# A nanobody against a clostridial STAS-like domain

The target is a STAS-like domain-containing protein from an unclassified Clostridium, and the sequence here may be just one domain of it. The site lies across helices and strands, with a hydrophobic patch bordered by charged side chains. The binder is a 112-residue nanobody, numbered sequentially along its chain. All structures and binding effects described here are computed, and none is measured.

Target: MENEIKLFDVISSNNAETPTQGDLAYNEILPIIRDFLVKEKRFYINFENINNITTAFLNNSIGKLFFELDGKKLEELMAFRGFVNQSQVKTLRHSIANAISLSRVNYKKVSN

Starting nanobody: EVQLVESGGGLVQAGGSLRLSCVASGIDLDLIYLAWYRQPPGNERDWVATISGDDTKYADSVKGRFTVSRDNAKNTLYLQMNSLEPEDTATYYCWDSFLDIWGQGTLVTVSS

Here is the predicted structure of the unmutated complex.
Amino acid sequence: MENEIKLFDVISSNNAETPTQGDLAYNEILPIIRDFLVKEKRFYINFENINNITTAFLNNSIGKLFFELDGKKLEELMAFRGFVNQSQVKTLRHSIANAISLSRVNYKKVSN
Amino acid sequence: EVQLVESGGGLVQAGGSLRLSCVASGIDLDLIYLAWYRQPPGNERDWVATISGDDTKYADSVKGRFTVSRDNAKNTLYLQMNSLEPEDTATYYCWDSFLDIWGQGTLVTVSS
């Protein structure tokens, strides 16, 4: 099987709605994703069987990765699939775009 | 349905310029990691340029000659190609890292 994290398997729910669910998902996927980045392997987060997704969940699960891990590698190696509709795609793209923007400001501040 | 469609390819003499377009439908291109690749005849796809937010990167072979940009209002990614050389002859593809999707490509032929 491809390098894939099935979000449903991570949260055991069709609904990815709360910041608490987001934090729990983050803690589970972080070490897995870190390993993919170290090995420079492309991987997918699969949203199959997830009916509802909120920005609160996404910010605390996927967005936080950009503050802990190499954001450039995440942008290159992390992809997404399995969405039930375009609204979910738009929600995730917006959350990720914001996380990229905010994390780059912080990295520039710290690195300078 | 999510699609990327390239256009603007054609035949051009060495030293000339072309602007390629990649129009997205079904997704917004805002702030997300996007790239141009090219496939010379009989060869593998080679990375050309990347844009993520306002950050751009270029392959050494095109640096200073090609410029990637984005018009969010038109949901379009551009590749401005100047000082074209016969070695730039290839089918050019746009790629969205987020969903791991490719356009169908547009052929650029640079005559000596």
């Amino acid at each position: 099987m491809e390098n894939e994290i099935k979000l449903f398997d991570v949260i055991s729910s069709n609904n990815a709605e709360t910041p608490t669910q987001g934090d729990l998902a983050y803690n589970e996927i972080l070490p897995i994703i870190r390993d993919f980045l170290v090995k420079e392997k492309r991987f997918y987060i699969n949203f199959e069987n997830i009916n509802n997704i909120t920005t609160a969940f996404l910010n605390n699960s996927i967005g936080k990765l950009f503050f802990e891990l190499d954001g450039k590698k995440l942008e290159e190696l992390m992809a997404f699939r399995g969405f039930v509709n375009q609204s979910q795609v738009k929600t995730l793209r917006h959350s990720i775009a914001n996380a990229i923007s905010l994390s780059r400001v912080n990295y520039k501040k710290v690195s300078n | 349905e999510v699609q990327l469609v390239e256009s603007g390819g054609g035949l051009v003499q060495a030293g000339g310029s072309l602007r390629l377009s990649c129009v997205a439908s079904g997704i917004d291109l805002d702030l997300i990691y996007l790239a141009w690749y090219r496939q010379p005849p009989g060869n593998e796809r080679d990375w050309v340029a990347t844009i993520s937010g306002d950050d751009t990167k270029y392959a050494d072979s095109v640096k200073g000659r090609f410029t990637v940009s984005r018009d969010n209002a038109k949901n379009t990614l551009y590749l401005q190609m100047n000082s074209l050389e016969p070695e730039d002859t290839a089918t050019y593809y746009c790629w969205d890292s987020f969903l791991d999707i490719w356009g169908q490509g547009t052929l650029v032929t640079v005559s000596s």

At the start, the nanobody's CDR3 stretches from target Arg42 and Tyr44, past the strand carrying Phe80, to Arg93. CDR1 lies against that arginine's helix and reaches target Glu75 and Glu76, while CDR2 meets Glu75 and Arg104. Each candidate is made from the best design so far and compared with it.

## The CDR1 edge, CDR2 and the CDR3 tip

Leu29→Ala trims a CDR1 side chain that only grazes target Arg93. Predicted binding is essentially unchanged, and the substitution is not kept. The alanine has no lasting contact, and small hydrogen-bond gains and losses occur elsewhere, so the leucine seems to contribute little.

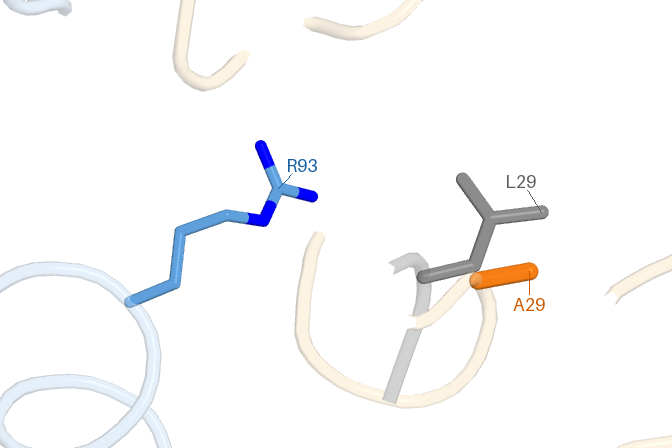
Leu29→Ala beside target Arg93, with the old side chain gray, the new one orange and target residues blue. The close-ups each come from a single predicted structure, whose polar contacts are dashed; the text counts only contacts that most of the models share.

Ser52→Tyr replaces a CDR2 serine that hydrogen-bonds to target Glu75 and Arg104. This candidate is predicted to bind worse. The tyrosine merely brushes target Ile100 and Arg104, and the serine's bonds are gone. A long aromatic side chain probably cannot put its hydroxyl where the short one did.

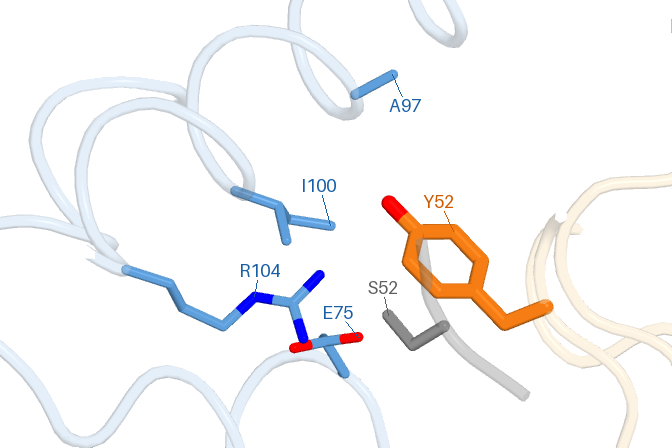
Ser52→Tyr with target Glu75, Ala97, Ile100 and Arg104.

Phe98→Tyr adds a hydroxyl to the CDR3 ring that rests against target Phe80, Leu92, Arg93 and Ile96, at a position whose backbone also hydrogen-bonds to that of Phe80. Predicted affinity is far lower, and the nanobody cannot be placed reliably. My reading is that this largely hydrophobic pocket has no room or partner for the hydroxyl.

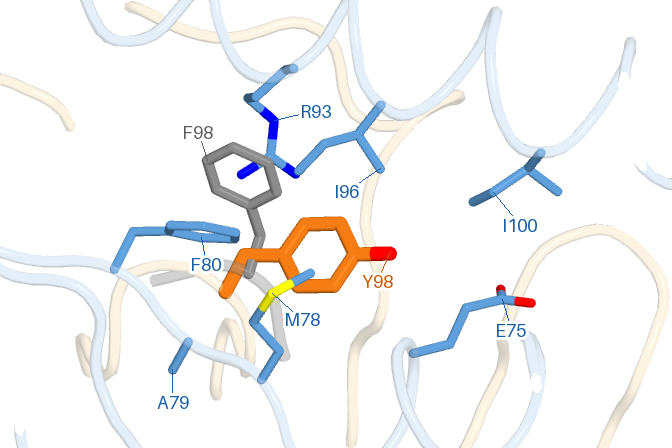
Phe98→Tyr among target Met78, Phe80, Arg93, Ile96 and Ile100.

Next door, Leu99→Val shortens the side chain lying against target Phe83. Predicted binding is weaker. Valine makes only glancing contact with target Phe80, Val89 and Arg93, suggesting that a side chain branched so near the backbone fits this surface poorly.

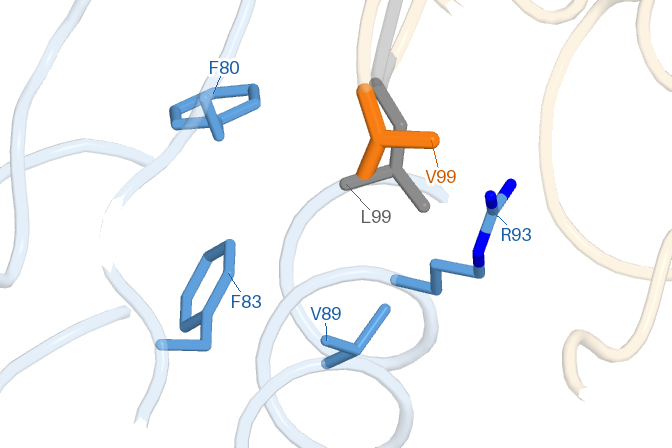
Leu99→Val with target Phe80, Phe83, Val89 and Arg93.

Ser52→Thr adds a methyl group to the serine bonded to target Glu75 and Arg104. It is predicted to impair binding. Threonine retains a hydroxyl, yet loses those bonds and hardly reaches Glu75. Taken with the tyrosine, this suggests that extra bulk here spoils the hydrogen-bond geometry.

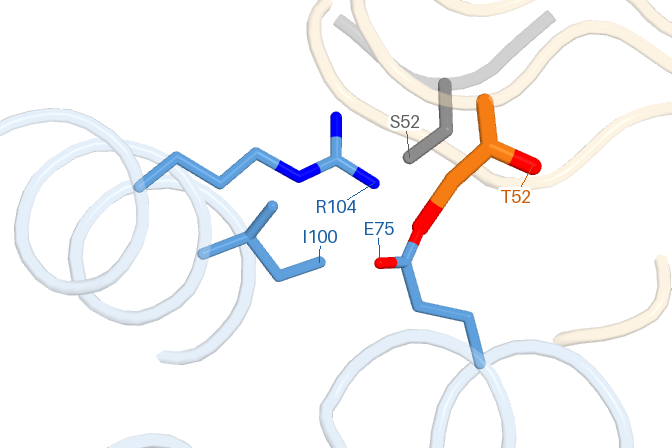
Ser52→Thr near target Glu75, Ile100 and Arg104.

## Around the Arg93 helix and the Glu75 flank

Ile32→Leu moves the branch point of a CDR1 side chain nestled against target Arg93 and Ala97. Predicted binding is stronger, and this becomes the best design so far. Leucine keeps the same partners, while the nanobody's Phe98 gains contact with target Met78 and its Leu99 with Arg93, and its Leu31 leaves Ala97. The new shape may let the neighboring CDR3 settle more snugly.

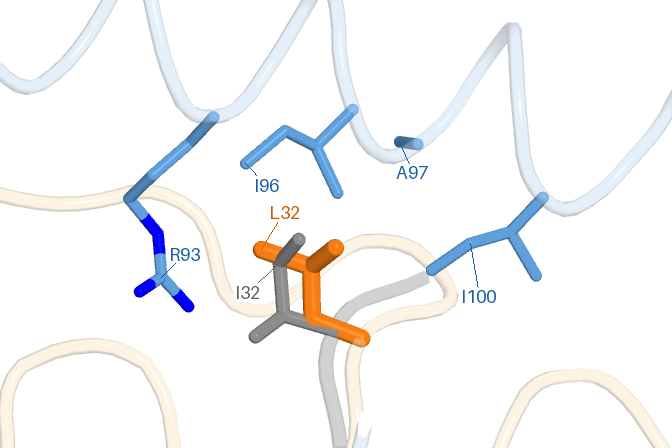
Ile32→Leu against target Arg93, Ile96, Ala97 and Ile100.

Ser97→His enlarges a CDR3 residue that hydrogen-bonds to target Arg42 and the backbone of Glu75. The candidate is predicted to bind far worse. Histidine preserves these bonds and adds contact with target Glu76, but the nanobody's Leu32 comes away from Arg93 and Ala97, and its Asp28 loses a backbone bond to Arg93. Accommodating the ring may cost CDR1 its seat on the helix.

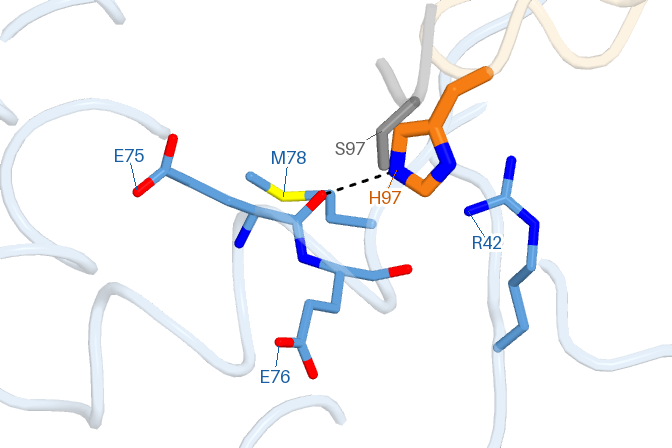
Ser97→His with target Arg42, Glu75, Glu76 and Met78.

Asp55→Pro removes a CDR2 carboxylate that, in the best design so far, forms a salt bridge with target Lys72. Predicted affinity is lower. Proline finds no steady partner, and the nanobody shifts, with CDR1 sliding from target Arg93 toward Gln86 and Lys90. Either the lost charge or proline's constraint on the backbone could be responsible.

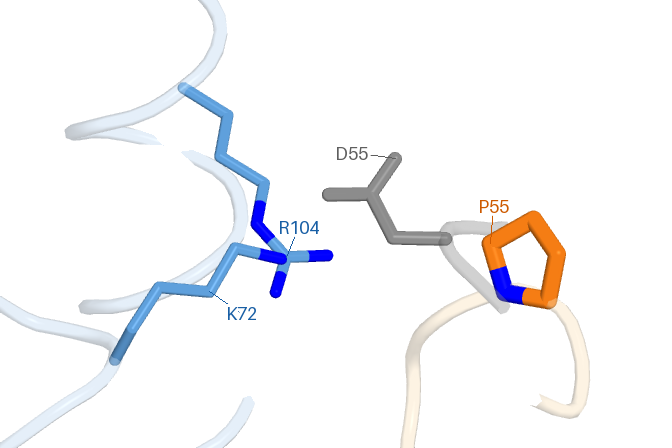
Asp55→Pro near target Lys72 and Arg104.

Phe98→Ala strips out the ring, which now sits among target Phe66, Glu75, Met78, Phe80, Ile96 and Ile100. Predicted binding is much weaker, with no dependable model of the complex. Alanine could in principle still make the backbone bond to Phe80, so the likely problem is an unfilled pocket.

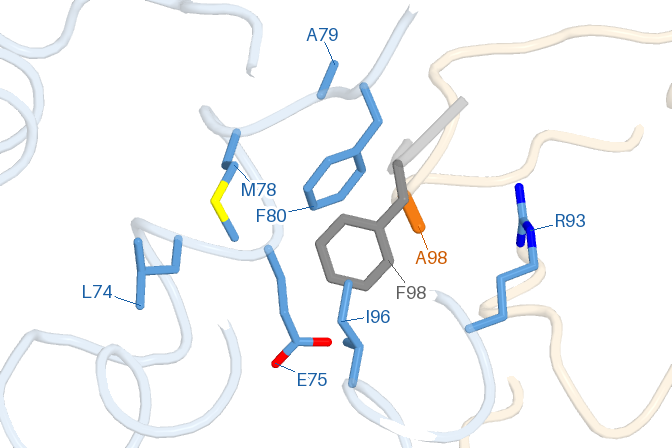
Phe98→Ala among target Leu74, Met78, Phe80, Arg93 and Ile96.

Leu31→Asp puts a charge at a CDR1 position that no longer has any persistent target contact. It is predicted to improve binding, and the design carrying Leu31→Asp/Ile32→Leu becomes the best so far. The aspartate has no steady partner either, but the nanobody's Asp28 gains a hydrogen bond to target His94. The effect looks indirect, perhaps through the loop's shape or a better charge match to the basic residues of this helix.

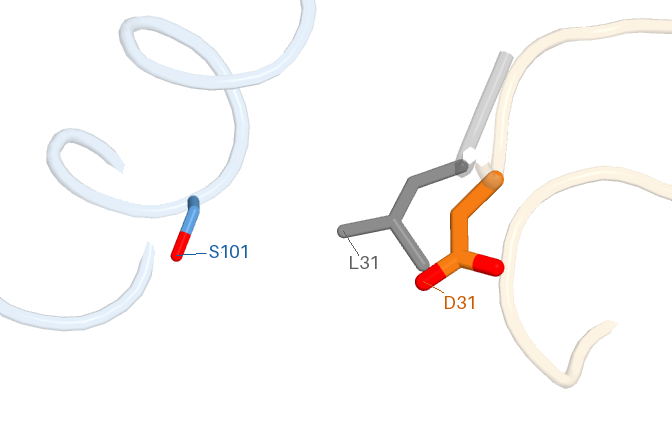
Leu31→Asp near target Ser101.

## CDR3 and the adjoining CDR1 residues

Leu99→Ile swaps in an isomer where the leucine now leans on target Val89 and Arg93. Predicted affinity drops steeply. Isoleucine holds only Val89, and the bond from the nanobody's Asp28 to target His94 disappears. Like valine, it branches at the β-carbon, which points to shape mattering here beyond simple hydrophobicity.

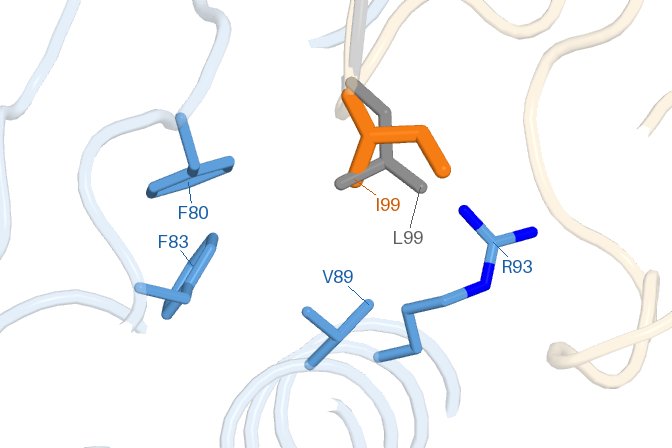
Leu99→Ile with target Phe80, Phe83, Val89 and Arg93.

Phe98→Ala is tried again, now with Asp31 in the nanobody, removing the same ring from between target Phe66, Met78, Phe80, Ile96 and Ile100. Once more the candidate is predicted to bind far worse, and its position on the target is uncertain. The change in CDR1 apparently cannot make up for an empty pocket.

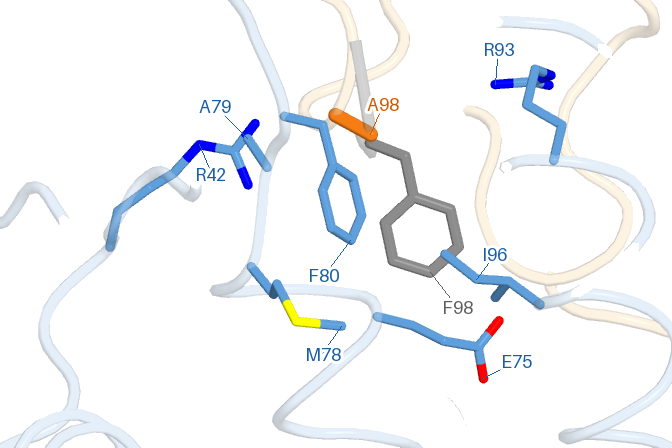
Phe98→Ala, with the variant laid onto the earlier design's pose, among target Met78, Phe80, Arg93 and Ile96.

Ser97→Arg brings a long, positive side chain to the position bonded to target Arg42 and the Glu75 backbone. Predicted binding is much weaker. The arginine stays with Glu75 but loses Arg42, and the nanobody moves, breaking the bonds from its Asp28 to target Arg93 and His94. Repulsion from Arg42 may contribute, though bulk is the simpler explanation, since it also covers histidine.

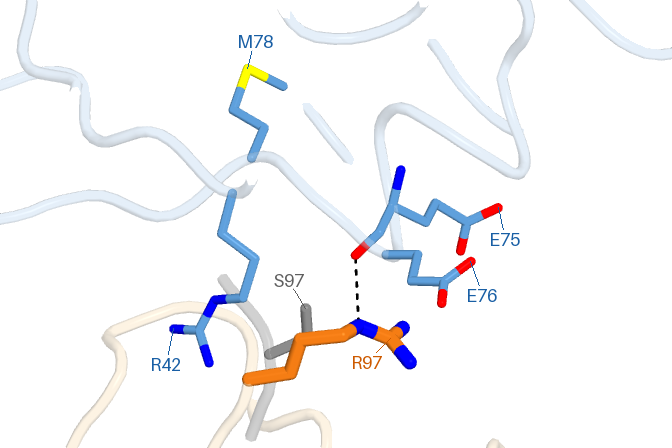
Ser97→Arg with target Arg42, Glu75, Glu76 and Met78.

Tyr33→Arg replaces the CDR1 ring lying across target Glu75 and Glu76. Predicted affinity stays about level, so the tyrosine remains. Arginine lies against the same glutamates without forming a salt bridge. CDR1 gains contacts with target Val89 and Arg93, while the nanobody's Ser97 and Asp100 each lose a bond to Arg42, and these changes may roughly cancel.

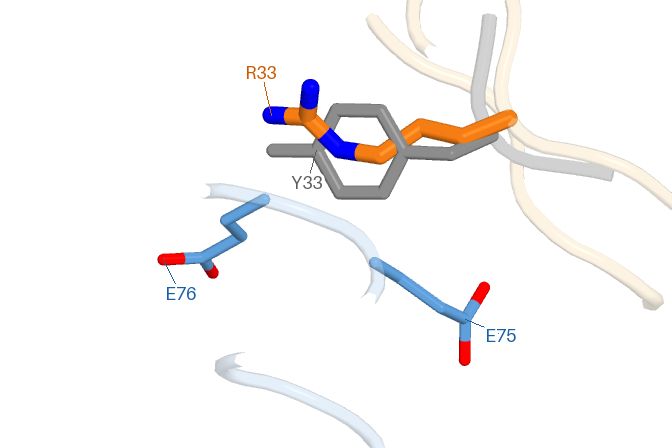
Tyr33→Arg beside target Glu75 and Glu76.

Trp95→Glu exchanges the CDR3 indole resting against target Arg42 for a carboxylate. This is predicted to impair binding severely, and no trustworthy arrangement of the complex emerges. Although glutamate complements arginine in charge, the broad aromatic face probably serves it better, and may also support the base of CDR3.

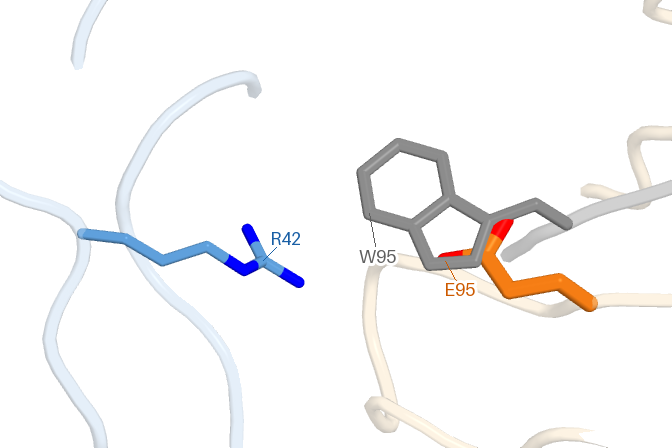
Trp95→Glu next to target Arg42.

Leu32→Val shortens the CDR1 side chain seated on target Arg93 and Ala97. The candidate is predicted to bind worse. Valine only skims target Glu75, Arg93 and Ile100, and the nanobody's Leu99 loses Arg93, despite new backbone bonds from CDR1. Leucine is thus favored over both β-branched residues tried here, plausibly because its shape lets CDR1 and CDR3 meet the helix together.

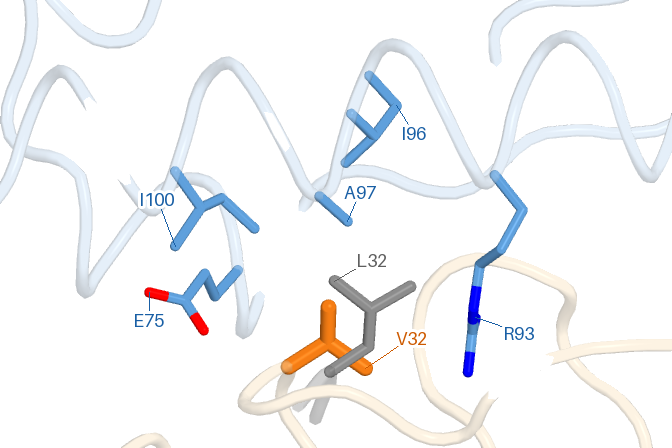
Leu32→Val with target Glu75, Arg93, Ile96, Ala97 and Ile100.

Asp96→Gly deletes the CDR3 side chain that forms a salt bridge with target Arg93. Predicted affinity is far lower, and the model cannot settle on a binding position. Losing the charge pair is a likely cause, though glycine may also loosen the loop.

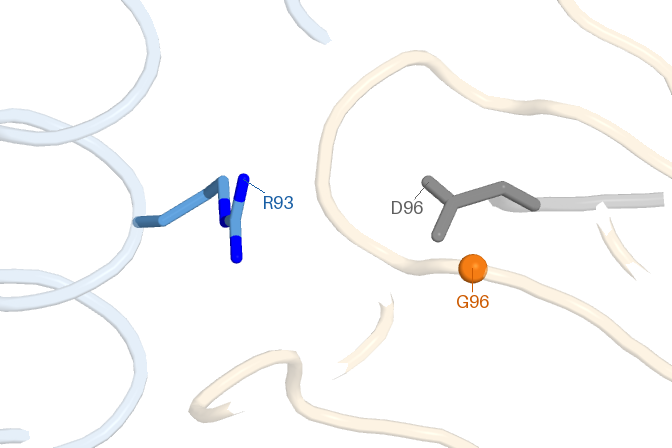
Asp96→Gly next to target Arg93.

Phe98→Leu puts an aliphatic side chain in place of the ring held by target Phe66, Glu75, Met78, Phe80, Ile96 and Ile100. Predicted binding is about the same, and phenylalanine stays. Leucine keeps the backbone bond to Phe80 and contact with Phe80 and Ile96, although it reaches less of the pocket. Set beside tyrosine and alanine, this suggests a need for sufficient nonpolar bulk, which does not have to be aromatic.

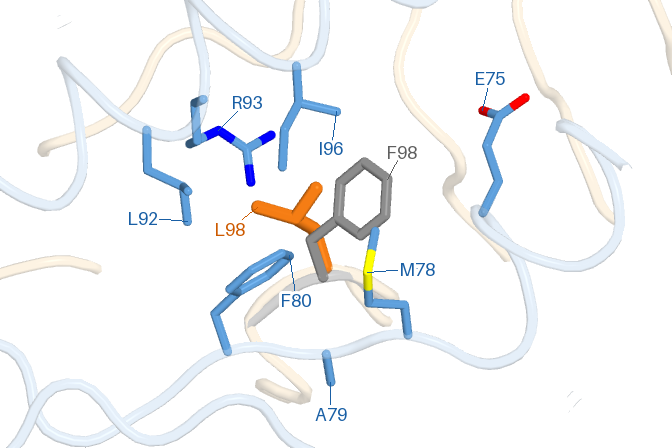
Phe98→Leu among target Met78, Phe80, Leu92, Arg93 and Ile96.

## The whole interface

The best design overall carries Leu31→Asp/Ile32→Leu. It is predicted to bind far better than the starting nanobody, and its interface is modelled with confidence.

Final nanobody: EVQLVESGGGLVQAGGSLRLSCVASGIDLDDLYLAWYRQPPGNERDWVATISGDDTKYADSVKGRFTVSRDNAKNTLYLQMNSLEPEDTATYYCWDSFLDIWGQGTLVTVSS

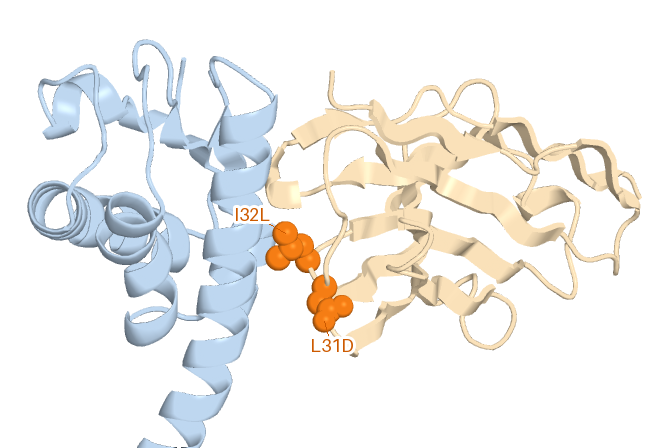
The final complex, with the target pale blue, the nanobody pale orange and the side chains that differ from the start as orange spheres.

The predictions favor an interface built on CDR3. Nanobody position 98 needs a substantial nonpolar side chain, phenylalanine or leucine, in the pocket by target Phe80 and Ile96, with its backbone bonded to the Phe80 strand. Around it, the favored nanobody residues are Trp95 against target Arg42, Asp96 paired with target Arg93, a small Ser97 between target Arg42 and Glu75, and Leu99 against target Val89 and Arg93. The nanobody's Asp100 also engages target Arg42 and Tyr44, but was never varied.

In CDR1, the predictions prefer leucine at 32, against target Arg93 and Ala97, and aspartate over leucine at 31, while tolerating alanine at 29 and arginine at 33. In CDR2 they favor Ser52 for target Glu75 and Asp55 for target Lys72. They argue against β-branched side chains at nanobody positions 32 and 99, added bulk at 52 and 97, tyrosine or alanine at 98, proline at 55, and giving up the indole at 95 or the carboxylate at 96.